Side-chain replacements in a minibinder against dihydrofolate reductase

The target was dihydrofolate reductase from Treponema phagedenis.

Target sequence: MTVSFILARSENKAIGYAGGLPWLCPEDMAYFKKRTMGSLCLVGRKTFQTLPQGGLPGRRLIVITSRPFVQSDTVQSAAGIEEALQLCQGRQNVFCIGGLSLYKQLLPFAEVIYLTEVHGTYDGDVFFGDDLLSGFERVSLQQGETCDFIEYRRKLH

Starting binder sequence: MEIDFNPKERAIYNRHRGGIVQDLADFARELREEKGASPAEIEKKVSHRAANHAFLLSYQWGISPSKQPDIKRDALEATYARLRAE

The two are predicted to dock like this:
């Protein structure tokens, strides 16, 4: 099983503001959709609440929450990361799509981080610092018009 | 307020509107009751969150980006109407 992170951050390393994205960046949203389409996504309750009802088209979601949750054909819940990872057994290309608490809990299991660096500085109340990347090395960079797309992979050893 | 959606867009918004308004109302209550936020801070953060919802409807679900201002306004009006009725 491969766990990948996908997230975007600004030049000031913000990843969230008011429970949503600090920016509105269509280029990043297109990349996110392309990378995650058809995959299984792990998501925290607070981040899930910012998505429209029905989750994300073409993706299956596991929402990590201890609160009551009404499941659907494409959205289910898990009480914690241990249950979530059990539900992912046998799956290829599982993505963690946030938020920060979930990234931190799943960091030991991450092999790839797809990091979009959005150009500019934005108001933020949640940050993803460089310390969280210390076990990873950059293996590619693709420059876009409004953001850069960076792939990190876990260092061998 | 009446938003000039084509039929596909209308169906998408109708499907999602209730959840968006619920999320915004829940967030506003959290800011007021748990964080002690000022009315100005609540307005700023709830407005930003509404804009994020409208953005996702465009780029994940296919509503024209030109409709985002109207979606944001409709969702905010419905949210504050709900909060006043409480």

All structures and outcomes described here were computed from a structural model and remain predictions, unverified by measurement.

1. The first variant combined L to F at position 56 with Y to E at position 59, both in the binder's second helix. The leucine had touched target M29, L51 and P52, and the tyrosine P26 and M29. Predicted engagement of the target intensified, and the variant became the current lead. Both new residues kept those partners, and binder F56 also reached target L21. The larger ring may have filled this hydrophobic patch better, although neither replacement was tested alone.

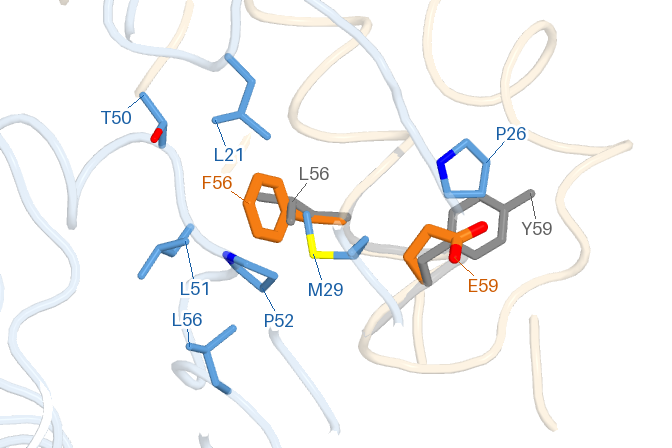
L to F at position 56 and Y to E at position 59, with old side chains gray, new ones orange, and target L21, P26, M29, L51 and P52 blue. Throughout, dashed lines are the polar contacts of just the one model drawn; only those that persist from model to model count as bonds in the text.

2. N to E at position 52 was paired with E to Q at position 59. The asparagine had rested on target G20 and L21, hydrogen bonding to the L21 backbone, while the glutamate lay against P26 and M29. Put simply, the pair was predicted to make the binder stick far less tightly, and it was discarded. No reliable bound arrangement emerged. A negative charge pressed against the target's backbone may have been costly.

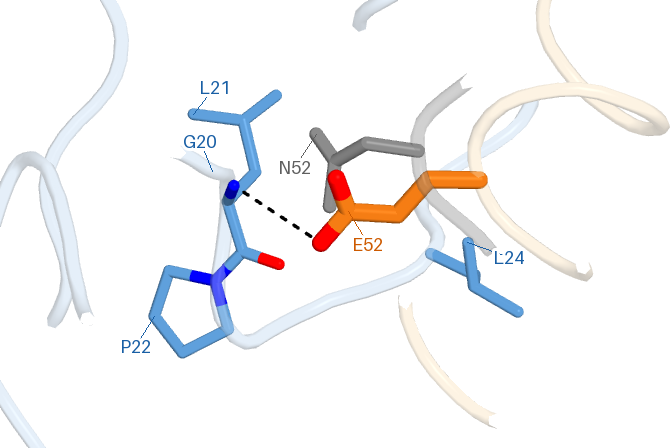
N to E at position 52, beside target G20, L21, P22 and L24.

3. R to K at position 49 accompanied F to V at position 55. The arginine had hydrogen bonded to the backbone of target A18, and the phenylalanine had covered L24, C25, P26 and M29. Modelled binding after these replacements was much weaker, so the lead stood. The binder shifted, its K49 only grazed target G19 and G20, and its V55 missed target C25. Both side chains were plausibly too short for their roles.

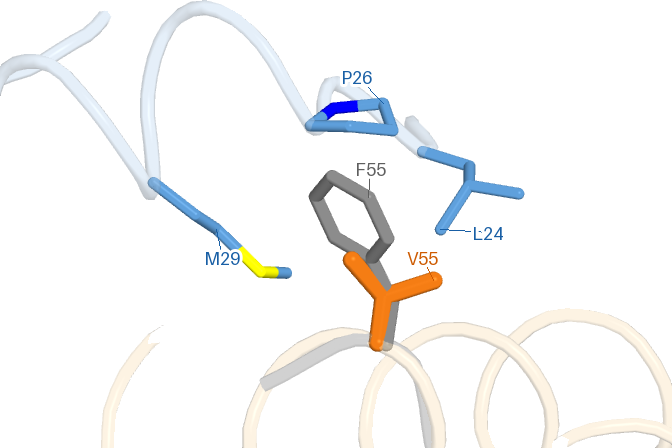
F to V at position 55, with the old binder superposed on the new pose, beside target L24, P26 and M29.

4. N to T at position 52 was made alone, replacing the asparagine that lay on target G20 and L21. Following this replacement, predicted binding was essentially unaltered, and the lead kept asparagine. Threonine preserved the contact with target G20 and the hydrogen bond to the L21 backbone, though not the packing against L21. One small polar residue apparently stood in for another.

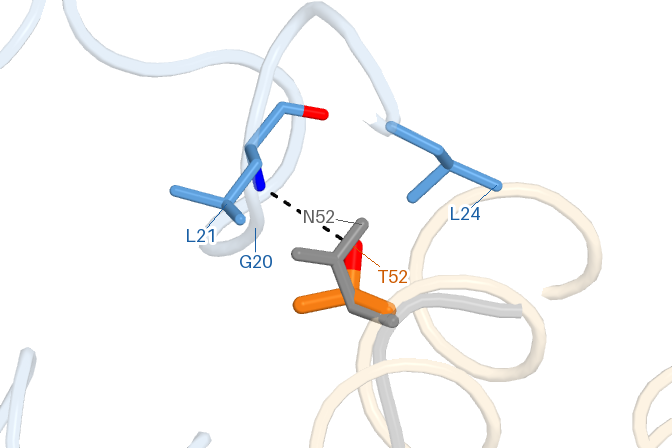
N to T at position 52, beside target G20, L21 and L24.

5. R to Y at position 49 and F to P at position 55 replaced the arginine bonded to target A18 and the ring covering L24, C25, P26 and M29. According to the prediction, the binder became far worse at holding the target, and the variant was dropped. It could not be placed with confidence. Proline lacks an amide hydrogen and may have distorted the second helix, besides removing the aromatic surface.

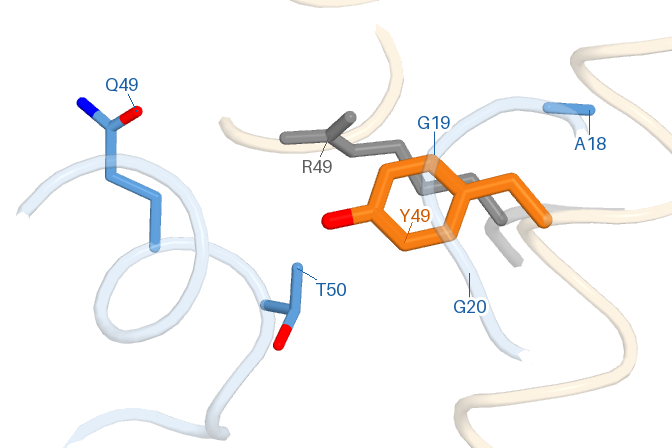
R to Y at position 49, near target A18, G19, G20, Q49 and T50.

6. D to N at position 23, in the first helix, was combined with K to Y at position 44, in the second. The aspartate had scarcely reached target Q49, and the lysine had formed a salt bridge with target D123. Computed engagement intensified, making this the current lead. Binder N23 hydrogen bonded to the target Q49 backbone, while Y44 traded the salt bridge for packing against target Y17. Binder H48 and R49 gained hydrogen bonds to the backbones of target Y17 and G19, respectively, suggesting a closer fit along that loop.

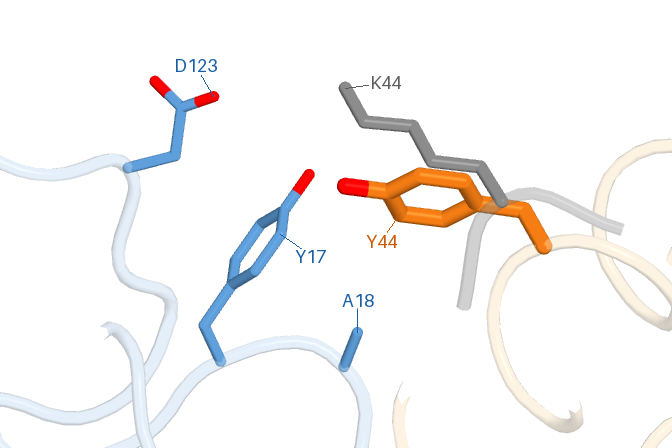
K to Y at position 44, near target Y17, A18 and D123.

7. H to F at position 16 altered a first-helix residue that had rested on target P52. In short, this was predicted to loosen the binder's grip greatly, and it was not kept. The phenylalanine lay against target G54 instead, and binder W61 lost its own contact with that glycine. The two rings may have competed for space, but these modest changes did not explain so large a loss.

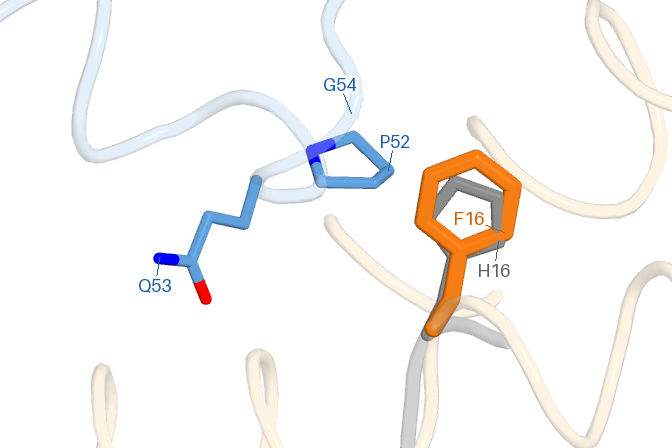
H to F at position 16, beside target P52, Q53 and G54.

8. Q to E at position 60 came with W to Y at position 61. The glutamine had touched target M29, K33 and L56, hydrogen bonding to R59 and the M29 backbone. The tryptophan had spanned target G54 to P57 and bonded to the G55 backbone. Predicted binding after these replacements was weaker, leaving the lead in place. Glutamate formed a salt bridge with target R59 but lost M29, while tyrosine retained only P57. The charge pair probably could not repay the lost packing and backbone bonds.

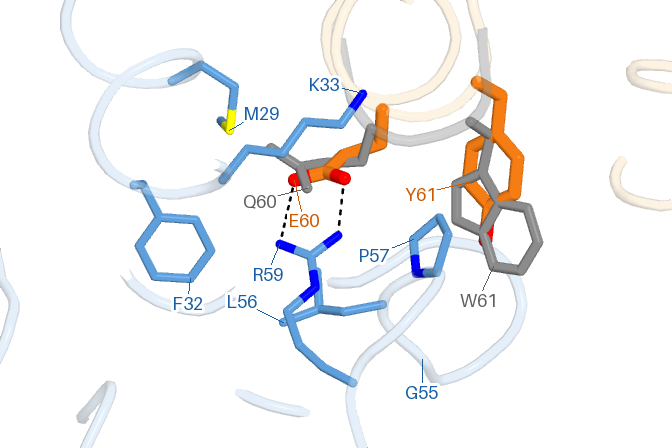
Q to E at position 60 and W to Y at position 61, near target M29, K33, G55, L56, P57 and R59.

9. N to D at position 23 restored the starting residue where asparagine had bonded to the target Q49 backbone. Following this reversal, modelled binding was reduced, and asparagine stayed. The aspartate hardly met target Q49, and the bonds from binder H48 and R49 to target Y17 and G19 also disappeared. This isolated a benefit of asparagine, probably because its amide can donate a hydrogen bond to a backbone carbonyl, which a carboxylate cannot.

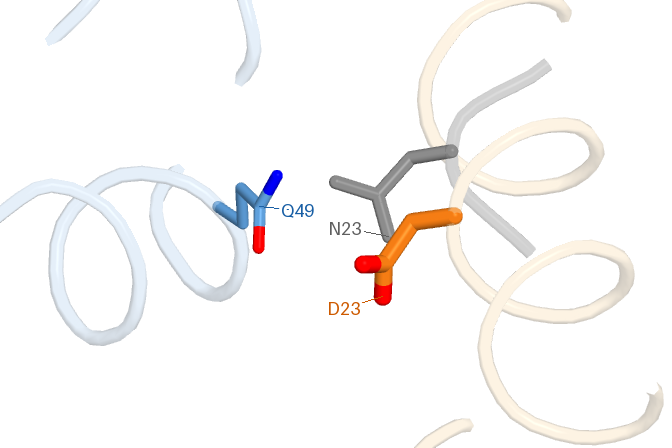
N to D at position 23, beside target Q49.

10. N to D at position 23 was next joined by Q to E at position 60, exchanging amides for acids. The asparagine had bonded to target Q49, and the glutamine to target M29 and R59. According to the prediction, the binder was worse at holding the target, and neither replacement was retained. Binder E60 again formed a salt bridge with target R59, but both residues lost their bonds to the target backbone, consistent with a need for hydrogen bond donors.

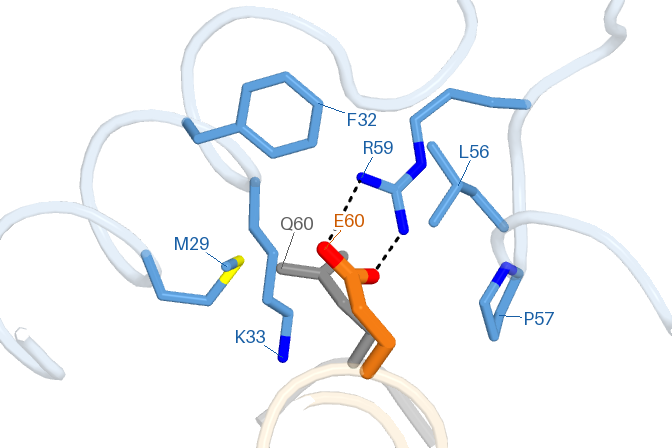
Q to E at position 60, near target M29, F32, K33, L56, P57 and R59.

11. F to Y at position 55 was paired with L to P at position 57. The phenylalanine had covered target L24, C25, P26 and M29, and the leucine had touched P52. Predicted engagement waned sharply, and the lead was unchanged. No trustworthy pose was obtained. A proline within the main binding helix was the likelier cause, although the added hydroxyl could not be cleared of blame.

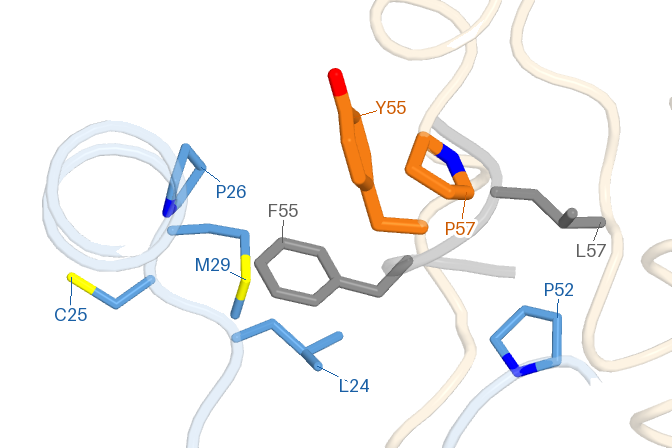
F to Y at position 55 and L to P at position 57, superposed on the earlier pose beside target L24, C25, P26, M29 and P52.

12. N to H at position 23 accompanied H to L at position 53. Both old residues had bonded to the target Q49 backbone, and the histidine had also touched T50 and L51. Put simply, the pair made the binder stick less tightly in the model, and it was set aside. Binder H23 reached target F48, Q49 and Q53 and bonded to the Q49 and L51 backbones. Binder L53 touched target T50, L51 and P52 but made no hydrogen bond, a loss that may have outweighed the added contacts.

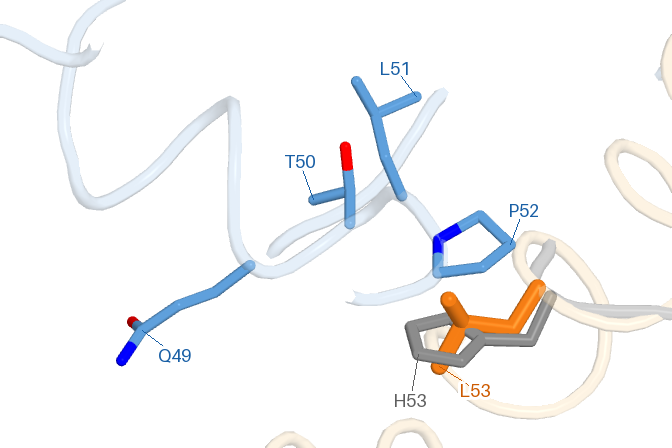
H to L at position 53, beside target Q49, T50, L51 and P52.

13. N to Q at position 52 was combined with E to Q at position 59. The asparagine had touched target G20 and bonded to the L21 backbone, while the glutamate lay on P26 and M29. Computed binding after these replacements was much weaker, and the lead stood. Both glutamines preserved those contacts, but binder H48, H53 and W61 lost packing against target Y17, T50 and G55, respectively. A longer residue at position 52 may have nudged the helix outward, though the lost charge at 59 could also have mattered.

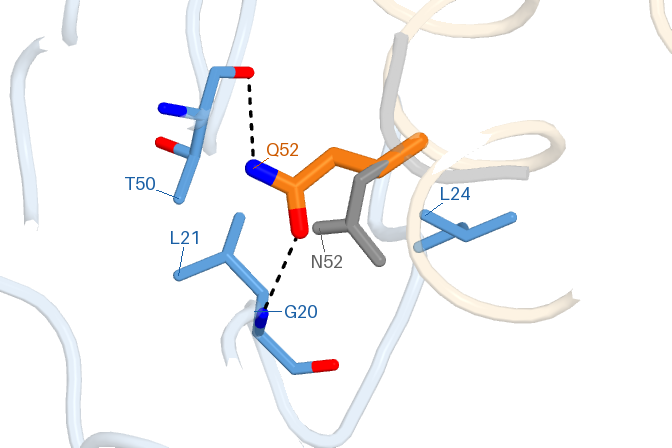
N to Q at position 52, near target G20, L21, L24 and T50.

14. N to T at position 52 was tried again, now in a binder carrying N23 and Y44. The asparagine had rested on target G20 and bonded to the L21 backbone. Following the replacement, predicted binding was enhanced, and the variant became the current lead. Threonine kept both interactions and added packing against target L21 and T50, while binder Y44 gained a hydrogen bond to target Y17. Its compact, branched shape apparently suited this site, and its neutral result in variant 4 suggested that the benefit depended on the intervening replacements.

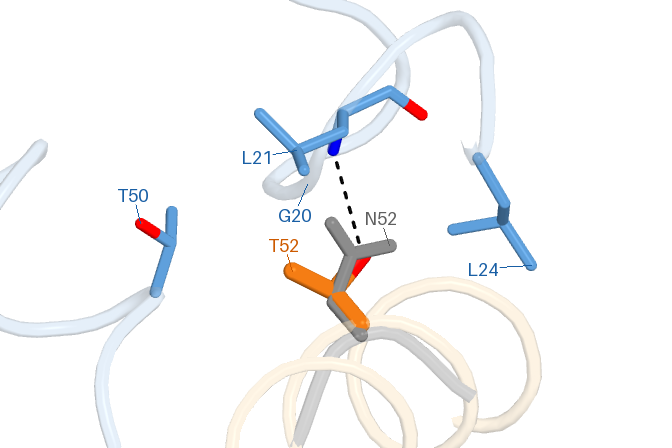
N to T at position 52, near target G20, L21, L24 and T50.

15. Y to N at position 44 came with L to A at position 57. The tyrosine had packed against and bonded to target Y17, and the leucine had touched P52. According to the prediction, the binder became far worse at holding the target, so both were rejected. Asparagine only brushed target Y17, and alanine made no lasting contact. Shortening both side chains probably removed support at opposite ends of the interface.

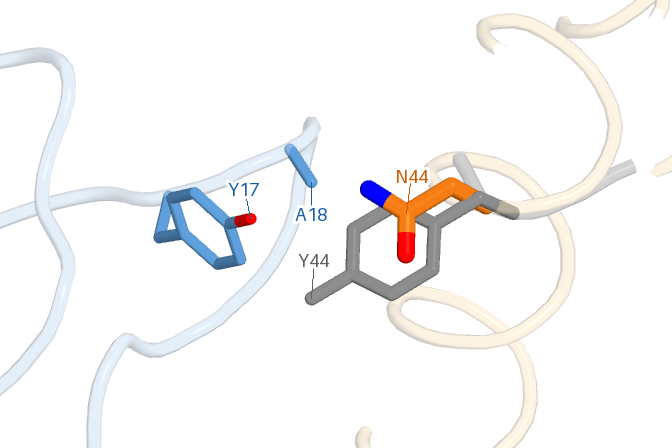
Y to N at position 44, beside target Y17 and A18.

16. R to F at position 49 was paired with F to D at position 55. The arginine had bonded to the target G19 backbone and touched Q49, while the phenylalanine covered L21, L24, C25, P26 and M29. Modelled engagement waned steeply, and the lead remained. The bound arrangement was too uncertain to read. A carboxylate facing a hydrophobic patch was probably unfavorable, as was losing the arginine's hydrogen bond.

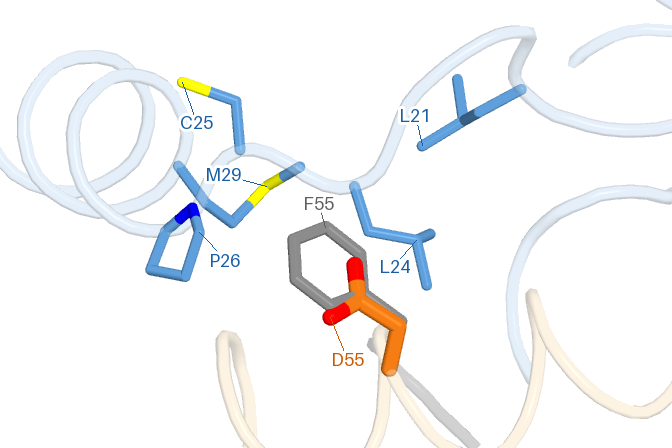
F to D at position 55, superposed on the earlier pose beside target L21, L24, C25, P26 and M29.

17. F to H at position 55 accompanied Q to N at position 60. The ring had covered the same hydrophobic patch, and the glutamine had touched target F32, K33, L56 and P57, with hydrogen bonds to M29, K33 and R59. In plain terms, the binder was expected to stick far less tightly, and the variant was dropped. The pose moved, with histidine losing target L21 and C25 and asparagine keeping only P57 and R59. A smaller, more polar ring and a shorter amide probably both fitted poorly.

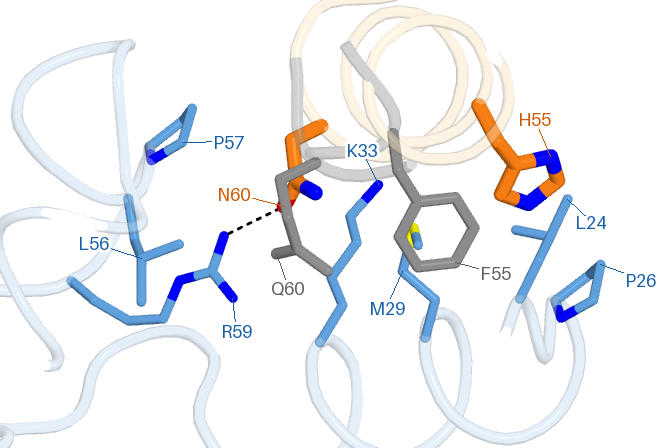
F to H at position 55 and Q to N at position 60, near target L24, P26, M29, K33, P57 and R59.

18. H to I at position 53 was combined with W to I at position 61. The histidine had touched target T50 and L51 and bonded to the Q49 and L51 backbones, while the tryptophan spanned G54 to P57 and bonded to G55. Predicted binding after these replacements was weaker, and the lead was kept. Binder I53 merely skimmed target Q49 and T50, and I61 touched target P52 and P57. Isoleucine's side chain cannot hydrogen bond, which likely made it a poor partner for this stretch of backbone.

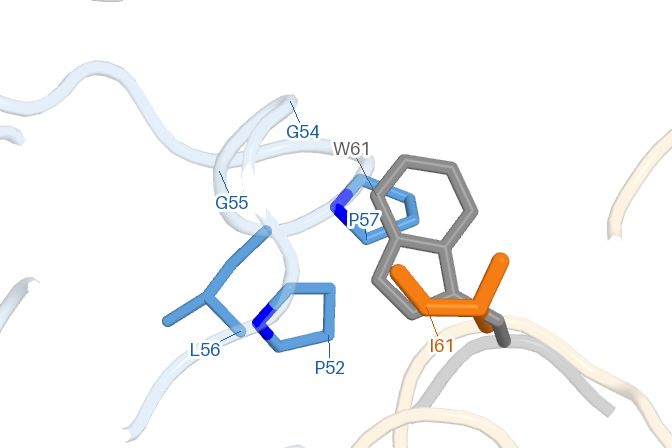
W to I at position 61, near target P52, G54, G55, L56 and P57.

The best design overall was variant 14, which had a confidently modelled interface and was predicted to bind far better than the start. It carried D to N at position 23, K to Y at 44, N to T at 52, L to F at 56 and Y to E at 59.

Final binder sequence: MEIDFNPKERAIYNRHRGGIVQNLADFARELREEKGASPAEIEYKVSHRAATHAFFLSEQWGISPSKQPDIKRDALEATYARLRAE

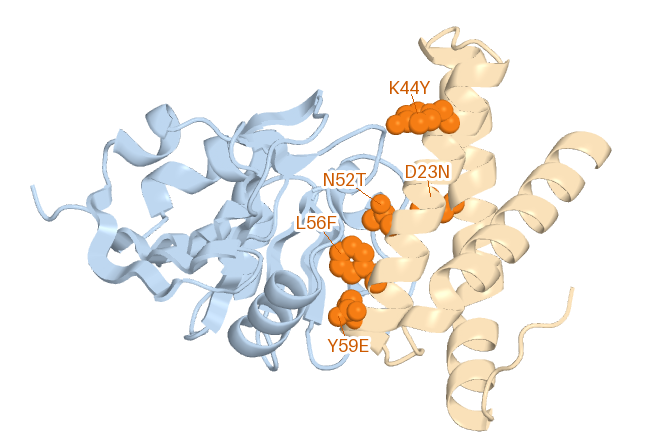
The whole final complex, with the target pale blue, the binder pale orange and side chains that differ from the start as orange spheres.

The predictions favored a binder whose second helix laid large rings on the target: F55 and F56 on the hydrophobic surface around target L21 and M29, W61 along target G54 to P57, and Y44 against target Y17. Binder L57 and E59 added packing on target P52 and P26, respectively. These positions were changed only in pairs, so their individual importance remained an inference.

The predictions also favored hydrogen bonds to the target's backbone. The clearest cases were a neutral amide at binder position 23 and a small polar residue at 52, preferably threonine once N23 and Y44 were present. Binder H48, R49, H53 and Q60 made similar bonds. At position 16, histidine was strongly preferred to phenylalanine.

Predicted binding suffered in variants with acids at binder positions 23, 52, 55 or 60, proline in the second helix, a longer residue at 52, aliphatic residues at 53, or smaller side chains in place of the large rings. Neither a new salt bridge nor additional contacts guaranteed a better prediction.